Scientist: The target is ribosomal RNA small subunit methyltransferase E, or possibly one domain of it: MQLFYAPAIDKEQSTFTFDKDESKHIIRVLRKKEGDILFVTNGRGTLFETRISLASDRSCLTDIVGYTDKEQTPFRLHLAVAPTKMNERYEWFLEKATEIGIHEITPIICDHSERKVVKTERFEKIIQSAMKQSLQLHLPQLNEPITLKEFLKQDHQGALYIAHCEDDQTKELLKNKIQPQENYLLLVGPEGDFSPVEIKIALEKGFKPVSLGHTRLRTETAALVACHSFVFANE

The starting design is a 76-residue minibinder: MSFKERVLELFEEVREEQPDVSREKKKENVEILGDLLEGAKDREEVADIARRAAFHFSRKFGEEFSRRLEEFARRQ

Here is the predicted structure of the unmutated complex.
Amino acid sequence: MQLFYAPAIDKEQSTFTFDKDESKHIIRVLRKKEGDILFVTNGRGTLFETRISLASDRSCLTDIVGYTDKEQTPFRLHLAVAPTKMNERYEWFLEKATEIGIHEITPIICDHSERKVVKTERFEKIIQSAMKQSLQLHLPQLNEPITLKEFLKQDHQGALYIAHCEDDQTKELLKNKIQPQENYLLLVGPEGDFSPVEIKIALEKGFKPVSLGHTRLRTETAALVACHSFVFANE
Amino acid sequence: MSFKERVLELFEEVREEQPDVSREKKKENVEILGDLLEGAKDREEVADIARRAAFHFSRKFGEEFSRRLEEFARRQ
């Protein structure tokens, strides 16, 4: 099944028109014709079944013939992950975390981050593409970049964790802390780790220190391992 | 002088008469029909595509446009 994404597709309408870029792809590359079925998600849990009524490579017109809703999972996973030095590593994380089923991602700018300015336009496209390729109906939420200090001022609910490398603290393995069917927030720091001040503030805000294993992991690896740990605990 | 151009003009005229639709949406609908007609090979196909596009945008518009198109065709 090939899945299309259109945030504006509407249950209250009987027809839907694909934009020019999608229309070109549908007709010229996929070679679809009148009467063919196209599956479309709004990214908010609805799968629409559409039937091509007029096959134009500039404006593919369809009838909406039905839709189904998929309920959200009984847990929510939010990772707040520092941008990596190389965008490609962060983009890999976004893609794979989306495939695994993450719900929310926040780029957090930390004291030891090498990059203080992050553009998210490309990140959004990567997440959308990964959602379609993994046949998911809910688009992960990508928040605007924010400093960790500002992020920690916000009110956060649920099971709160911080993955840091400081040797002087007693940490438990994340796998031993996870309770199923909760809302989770985990902080993952930059290559240079969180600063002592950042760790102190997070602990004061109720974040619990955790370990992801006995080996040192790169930021993007740590984030993905954590992502899977939460999802696997809820299988 | 092409049949496509005359049908497109009629479509635009009838669309402008519809009070429930924004000017911007009406303009978009006309542009979509223009794109659709580029592939049409003869008068029959042009008329068929235009009727179906009108119904795609709304039943009321499709009904009125179809009626006007039939009248137009009879006078030819």

How does it sit?

Colleague: On its second and third helices. In helix 2, Leu36 packs against the target's Leu54, Ser56 and Leu61, while Asp35 and Glu38 lie against target Arg58, Glu38 forming a salt bridge. In helix 3, Arg52 pairs with target Glu34, hydrogen-bonds to the Ser53 backbone and rests on Leu54. Binder His56 hydrogen-bonds with target Thr15 and Thr17 and leans on Leu61. All structures and binding effects here are computed, with no experimental test.

Scientist: What does mutating the binder with Leu36Val + Ala53Val do to the strength of the complex?

Colleague: It is predicted to strengthen it, so both mutations stay. The shorter Val36 keeps target Leu54 and Ser56 but releases Leu61, which Val53 now packs against where alanine only grazed it. Redistributing hydrophobic bulk may improve the fit, though neither mutation is tested alone.

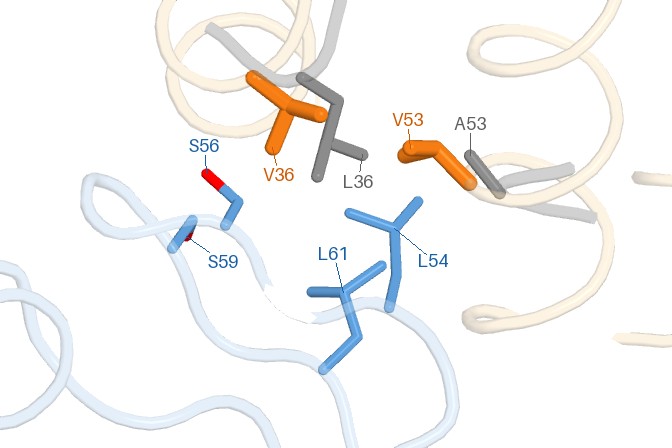
Leu36Val + Ala53Val near target Leu54, Ser56 and Leu61, with old side chains gray, new ones orange and target residues blue. In every panel, a dashed line is a polar contact in that particular model; the text follows the consensus of the predictions, so the two can differ.

Scientist: Does Phe57Leu loosen the hold on the target?

Colleague: Yes, the predicted hold is weaker than in the best design so far. Neither side chain touches the target consistently, so contacts don't explain it. The ring may support the binder's own packing beside His56.

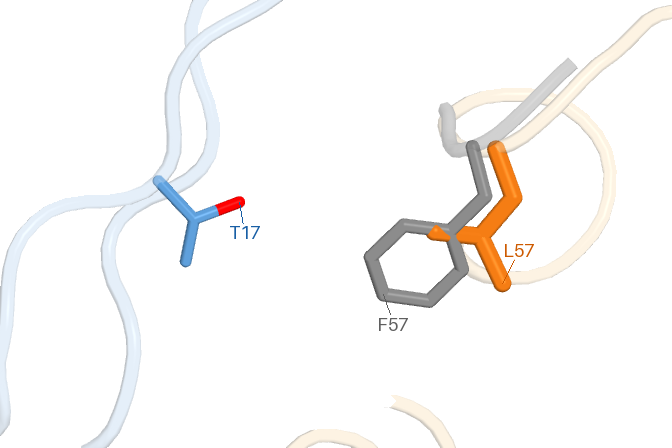
Phe57Leu near target Thr17.

Scientist: How would Ile32Met + Val36Ser + Val53Ser change the interaction?

Colleague: It would weaken it greatly in the model, leaving no reliable placement. Ile32 lay against target Thr17, and the valines covered Leu54 and Leu61. Small polar serines probably cover those leucines poorly, but methionine could also contribute.

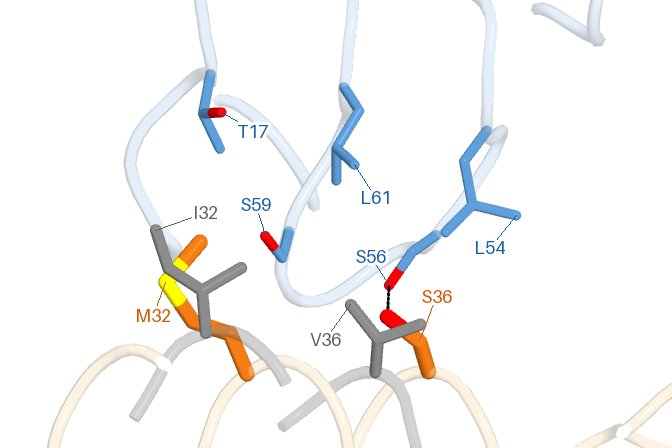
Ile32Met and Val36Ser near target Thr17, Leu54, Ser56 and Leu61.

Scientist: If Leu33Ala were built, would it beat the best design so far?

Colleague: Most likely, by the prediction, and it is carried forward. Position 33 in helix 2 has no lasting target contact either way, but binder Asp35 gains a salt bridge with target Arg58. Removing bulk may let the helix settle differently.

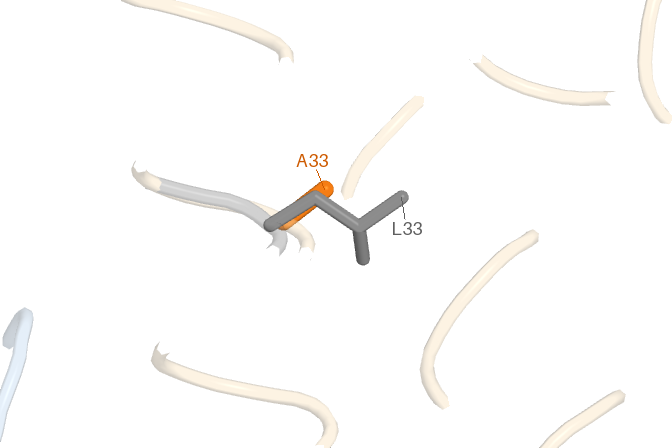
Leu33Ala, with no target residue close enough to draw.

Scientist: Does Ile32Lys + Glu38Met improve complementarity?

Colleague: No, predicted binding worsens sharply, and the pose becomes uncertain. Ile32 brushed target Thr17, Ser59 and Leu61, and Glu38 lay against Arg58. Placing a charge near the leucine, or removing an acid beside the arginine, could each be costly.

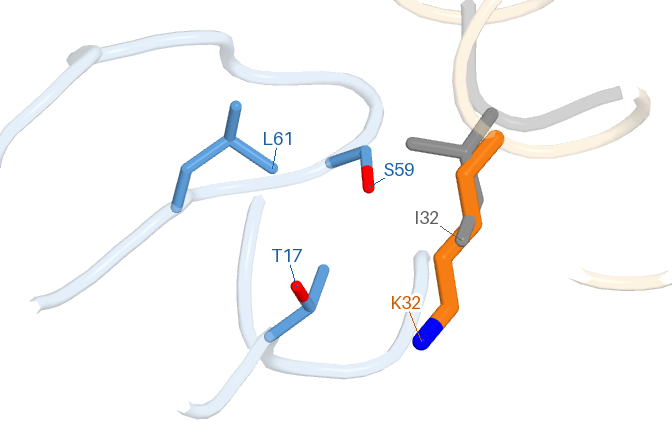
Ile32Lys near target Thr17, Ser59 and Leu61.

Scientist: What does Arg52Tyr + His56Trp do to the complex?

Colleague: It weakens it severely in the prediction, with no dependable pose. Tyrosine cannot replace Arg52's salt bridge to target Glu34, and tryptophan may be too large for histidine's hydrogen-bonding position by target Thr15 and Thr17.

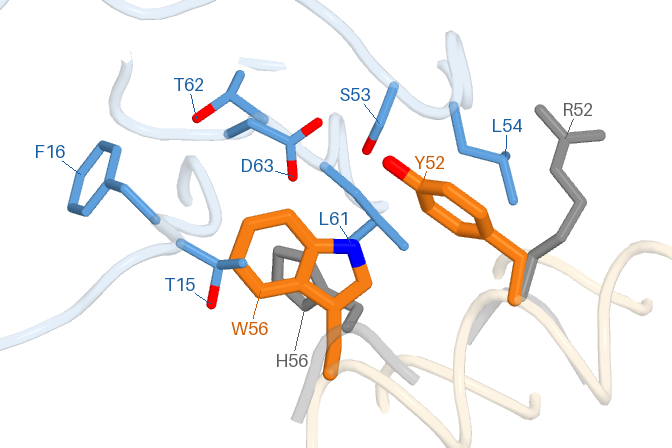
Arg52Tyr + His56Trp laid onto the earlier design's pose, near target Thr15, Ser53, Leu54 and Leu61.

Scientist: Does Arg15Met + Glu24Asp reduce the binder's grip?

Colleague: No, the modeled grip is about the same, and neither is kept. These positions, in helices 1 and 2, make no regular target contact before or after.

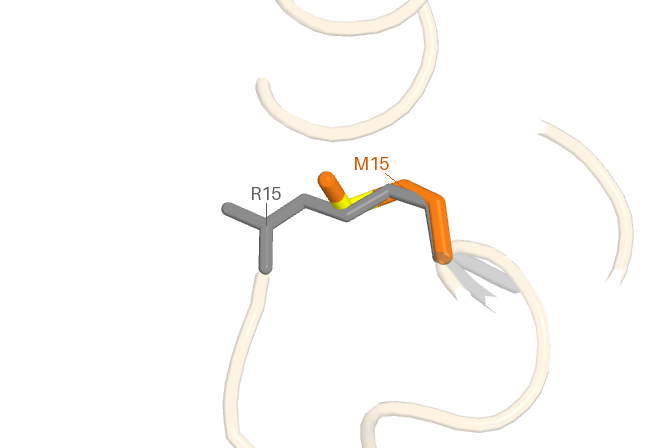
Arg15Met, with no target residue within drawing range.

Scientist: How would Glu13Arg + Ile32Ala affect the interaction?

Colleague: It is expected to weaken it greatly. Position 13 stays off the interface, and Ala32 brushes the same residues as isoleucine, but contacts elsewhere shift. Binder Val53 packs on target Leu61, and His56 reaches target Ser53 and Thr62. Lost are Asp35's salt bridge to Arg58, Arg52's bond to the Ser53 backbone and His56's backbone hydrogen bond with Thr15. Ile32 may help position the binder, though this round doesn't isolate it.

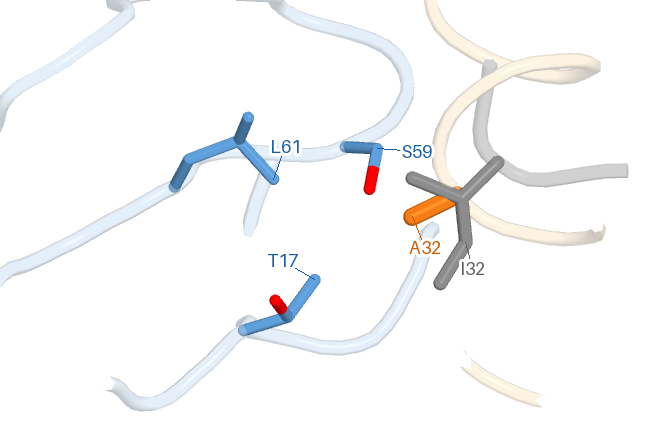
Ile32Ala near target Thr17, Ser59 and Leu61.

Scientist: Would Ile32Val + Val36Ile + Arg52Ala outdo the best design so far?

Colleague: Probably not; it falls far short in the prediction and finds no convincing pose. The first two mutations modestly resize side chains near target Thr17 and Leu54. Alanine cannot reproduce Arg52's contacts with target Glu34, Ser53 and Leu54, making it a likely but unproven cause.

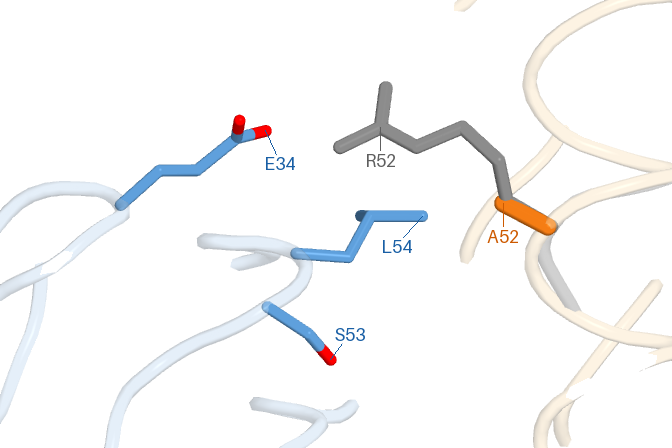
Arg52Ala laid onto the earlier design's pose, near target Glu34, Ser53 and Leu54.

Scientist: Does Ala33Leu + Val46Ala + Val53Ala make a better fit?

Colleague: No, computed binding is much worse, and the placement is unresolved. Positions 33 and 46 had no stable target contact, and Val53 only skimmed target Leu54 and Leu61, so contacts say little. Undoing the favorable Leu33Ala while trimming helix 3 may disturb the binder's packing.

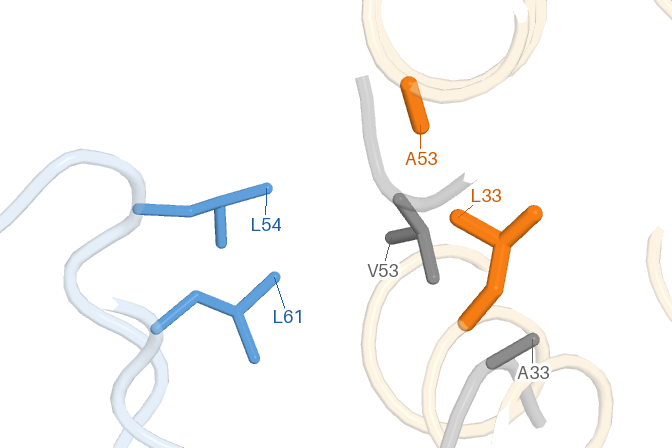
Ala33Leu and Val53Ala laid onto the earlier design's pose, near target Leu54 and Leu61.

Scientist: What does Asp35Asn + Val53Ala do to binding strength?

Colleague: It is predicted to raise it, and both are kept. Asp35 had salt bridges with target Lys20 and Arg58. Neutral Asn35 gives those up, still packs on Arg58 and hydrogen-bonds to Ser59. Ala53 skims the target leucines as valine did, while binder Val36 gains Leu61. A well-placed amide may suit this loop better than a charge, and valine at 53 is evidently dispensable here.

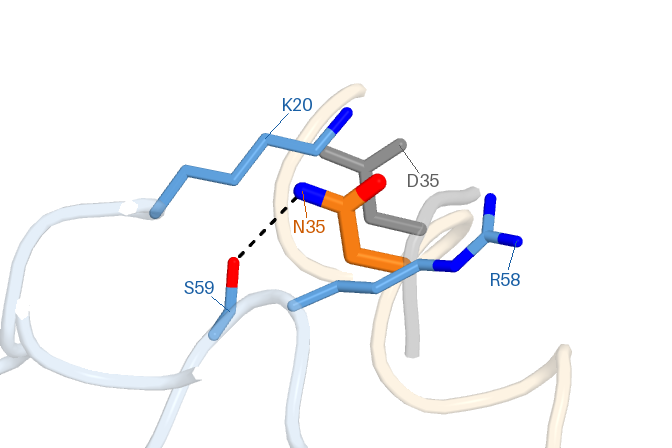
Asp35Asn near target Lys20, Arg58 and Ser59.

Scientist: Does Glu70Asp weaken the hold?

Colleague: No, the predicted hold is essentially unaffected, so Glu70 stays. The mutation shortens an acid in helix 4, and neither version engages the target.

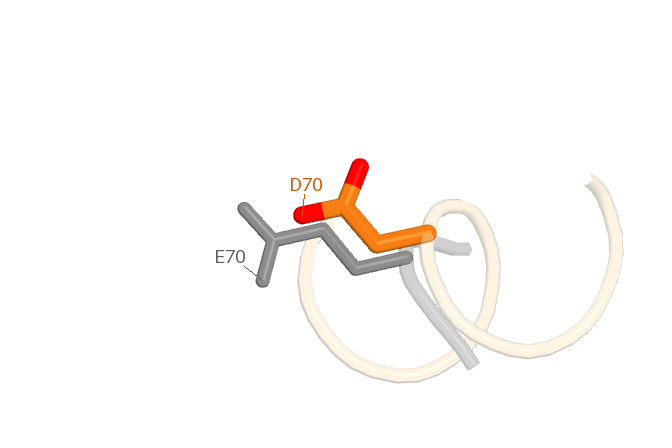
Glu70Asp, with no target residue near enough to show.

Scientist: How would Arg15Tyr change the interaction?

Colleague: It likely wouldn't, according to the model, and it isn't adopted. Like arginine and methionine, tyrosine at this helix 1 position makes no persistent target contact.

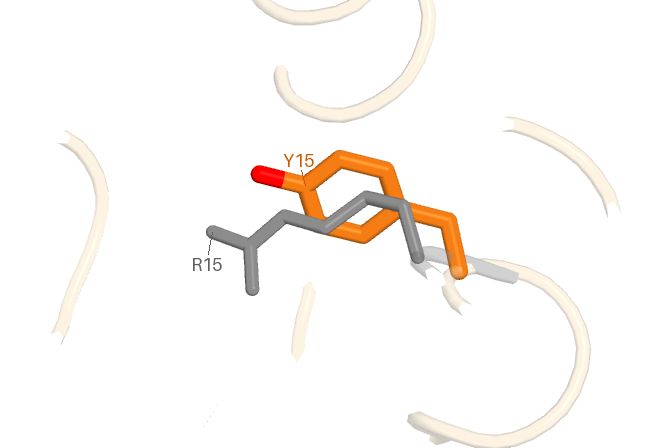
Arg15Tyr, with no target residue close enough to draw.

Scientist: Would Arg15Tyr + Asp42Ser + Ala47Leu beat the best design so far?

Colleague: Most likely, the prediction says, and all three are kept. None touches the target consistently, before or after. Tyrosine alone made no difference, which points to Ser42 in the loop, Leu47 in helix 3 or the combination, perhaps through steadying the fold.

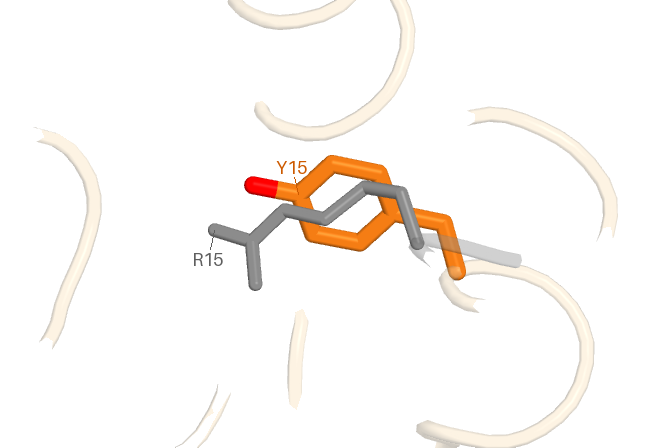
Arg15Tyr from the combined variant, with no target residue within drawing range.

Scientist: Does Asn35Ser + Glu38Thr improve complementarity?

Colleague: No, predicted binding worsens. Ser35 loses asparagine's hydrogen bond to target Ser59 and only brushes that loop. Thr38 still packs on target Arg58 but lacks the complementary charge. Binder Val36 gains contact with Ser59, apparently too little to compensate.

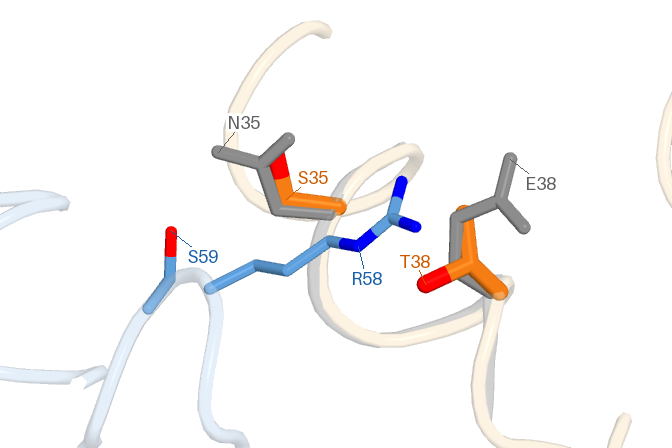
Asn35Ser + Glu38Thr near target Arg58 and Ser59.

Scientist: Which design is best overall?

Colleague: The one carrying Arg15Tyr + Leu33Ala + Asp35Asn + Leu36Val + Asp42Ser + Ala47Leu. It has a confidently modeled interface and is predicted to bind far better than the start: MSFKERVLELFEEVYEEQPDVSREKKKENVEIAGNVLEGAKSREEVLDIARRAAFHFSRKFGEEFSRRLEEFARRQ

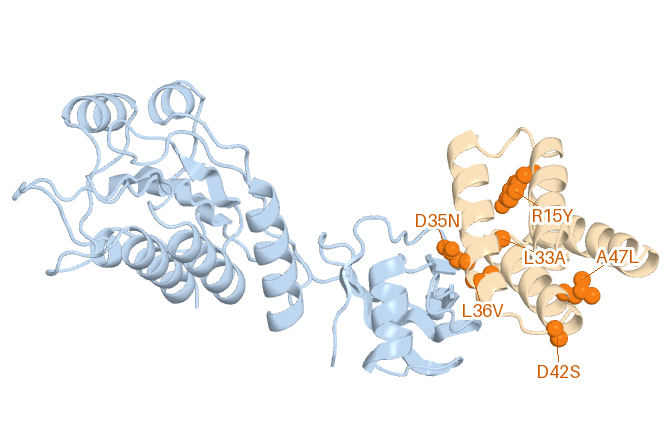
The whole final complex, with the target pale blue, the binder pale orange and side chains that differ from the start as orange spheres.

Scientist: So what does this target want from a binder?

Colleague: The predictions favor hydrophobic cover for its strand residues, with binder Val36 on Leu61, Ile49 on Leu54 and Ile32 against Thr17. Around that they favor polar partners: Arg52 for target Glu34 and the Ser53 backbone, His56 for target Thr15 and Thr17 with packing on Phe16, and Asn35 and Glu38 for the Arg58 and Ser59 loop. Behind the interface, they prefer alanine to leucine at binder position 33, and phenylalanine to leucine at 57.

They discourage replacing binder Ile32 or Arg52, putting serines over the target's leucines, enlarging His56, or shortening positions 35 and 38. Those warnings all come from combined mutations, so each position's share is uncertain.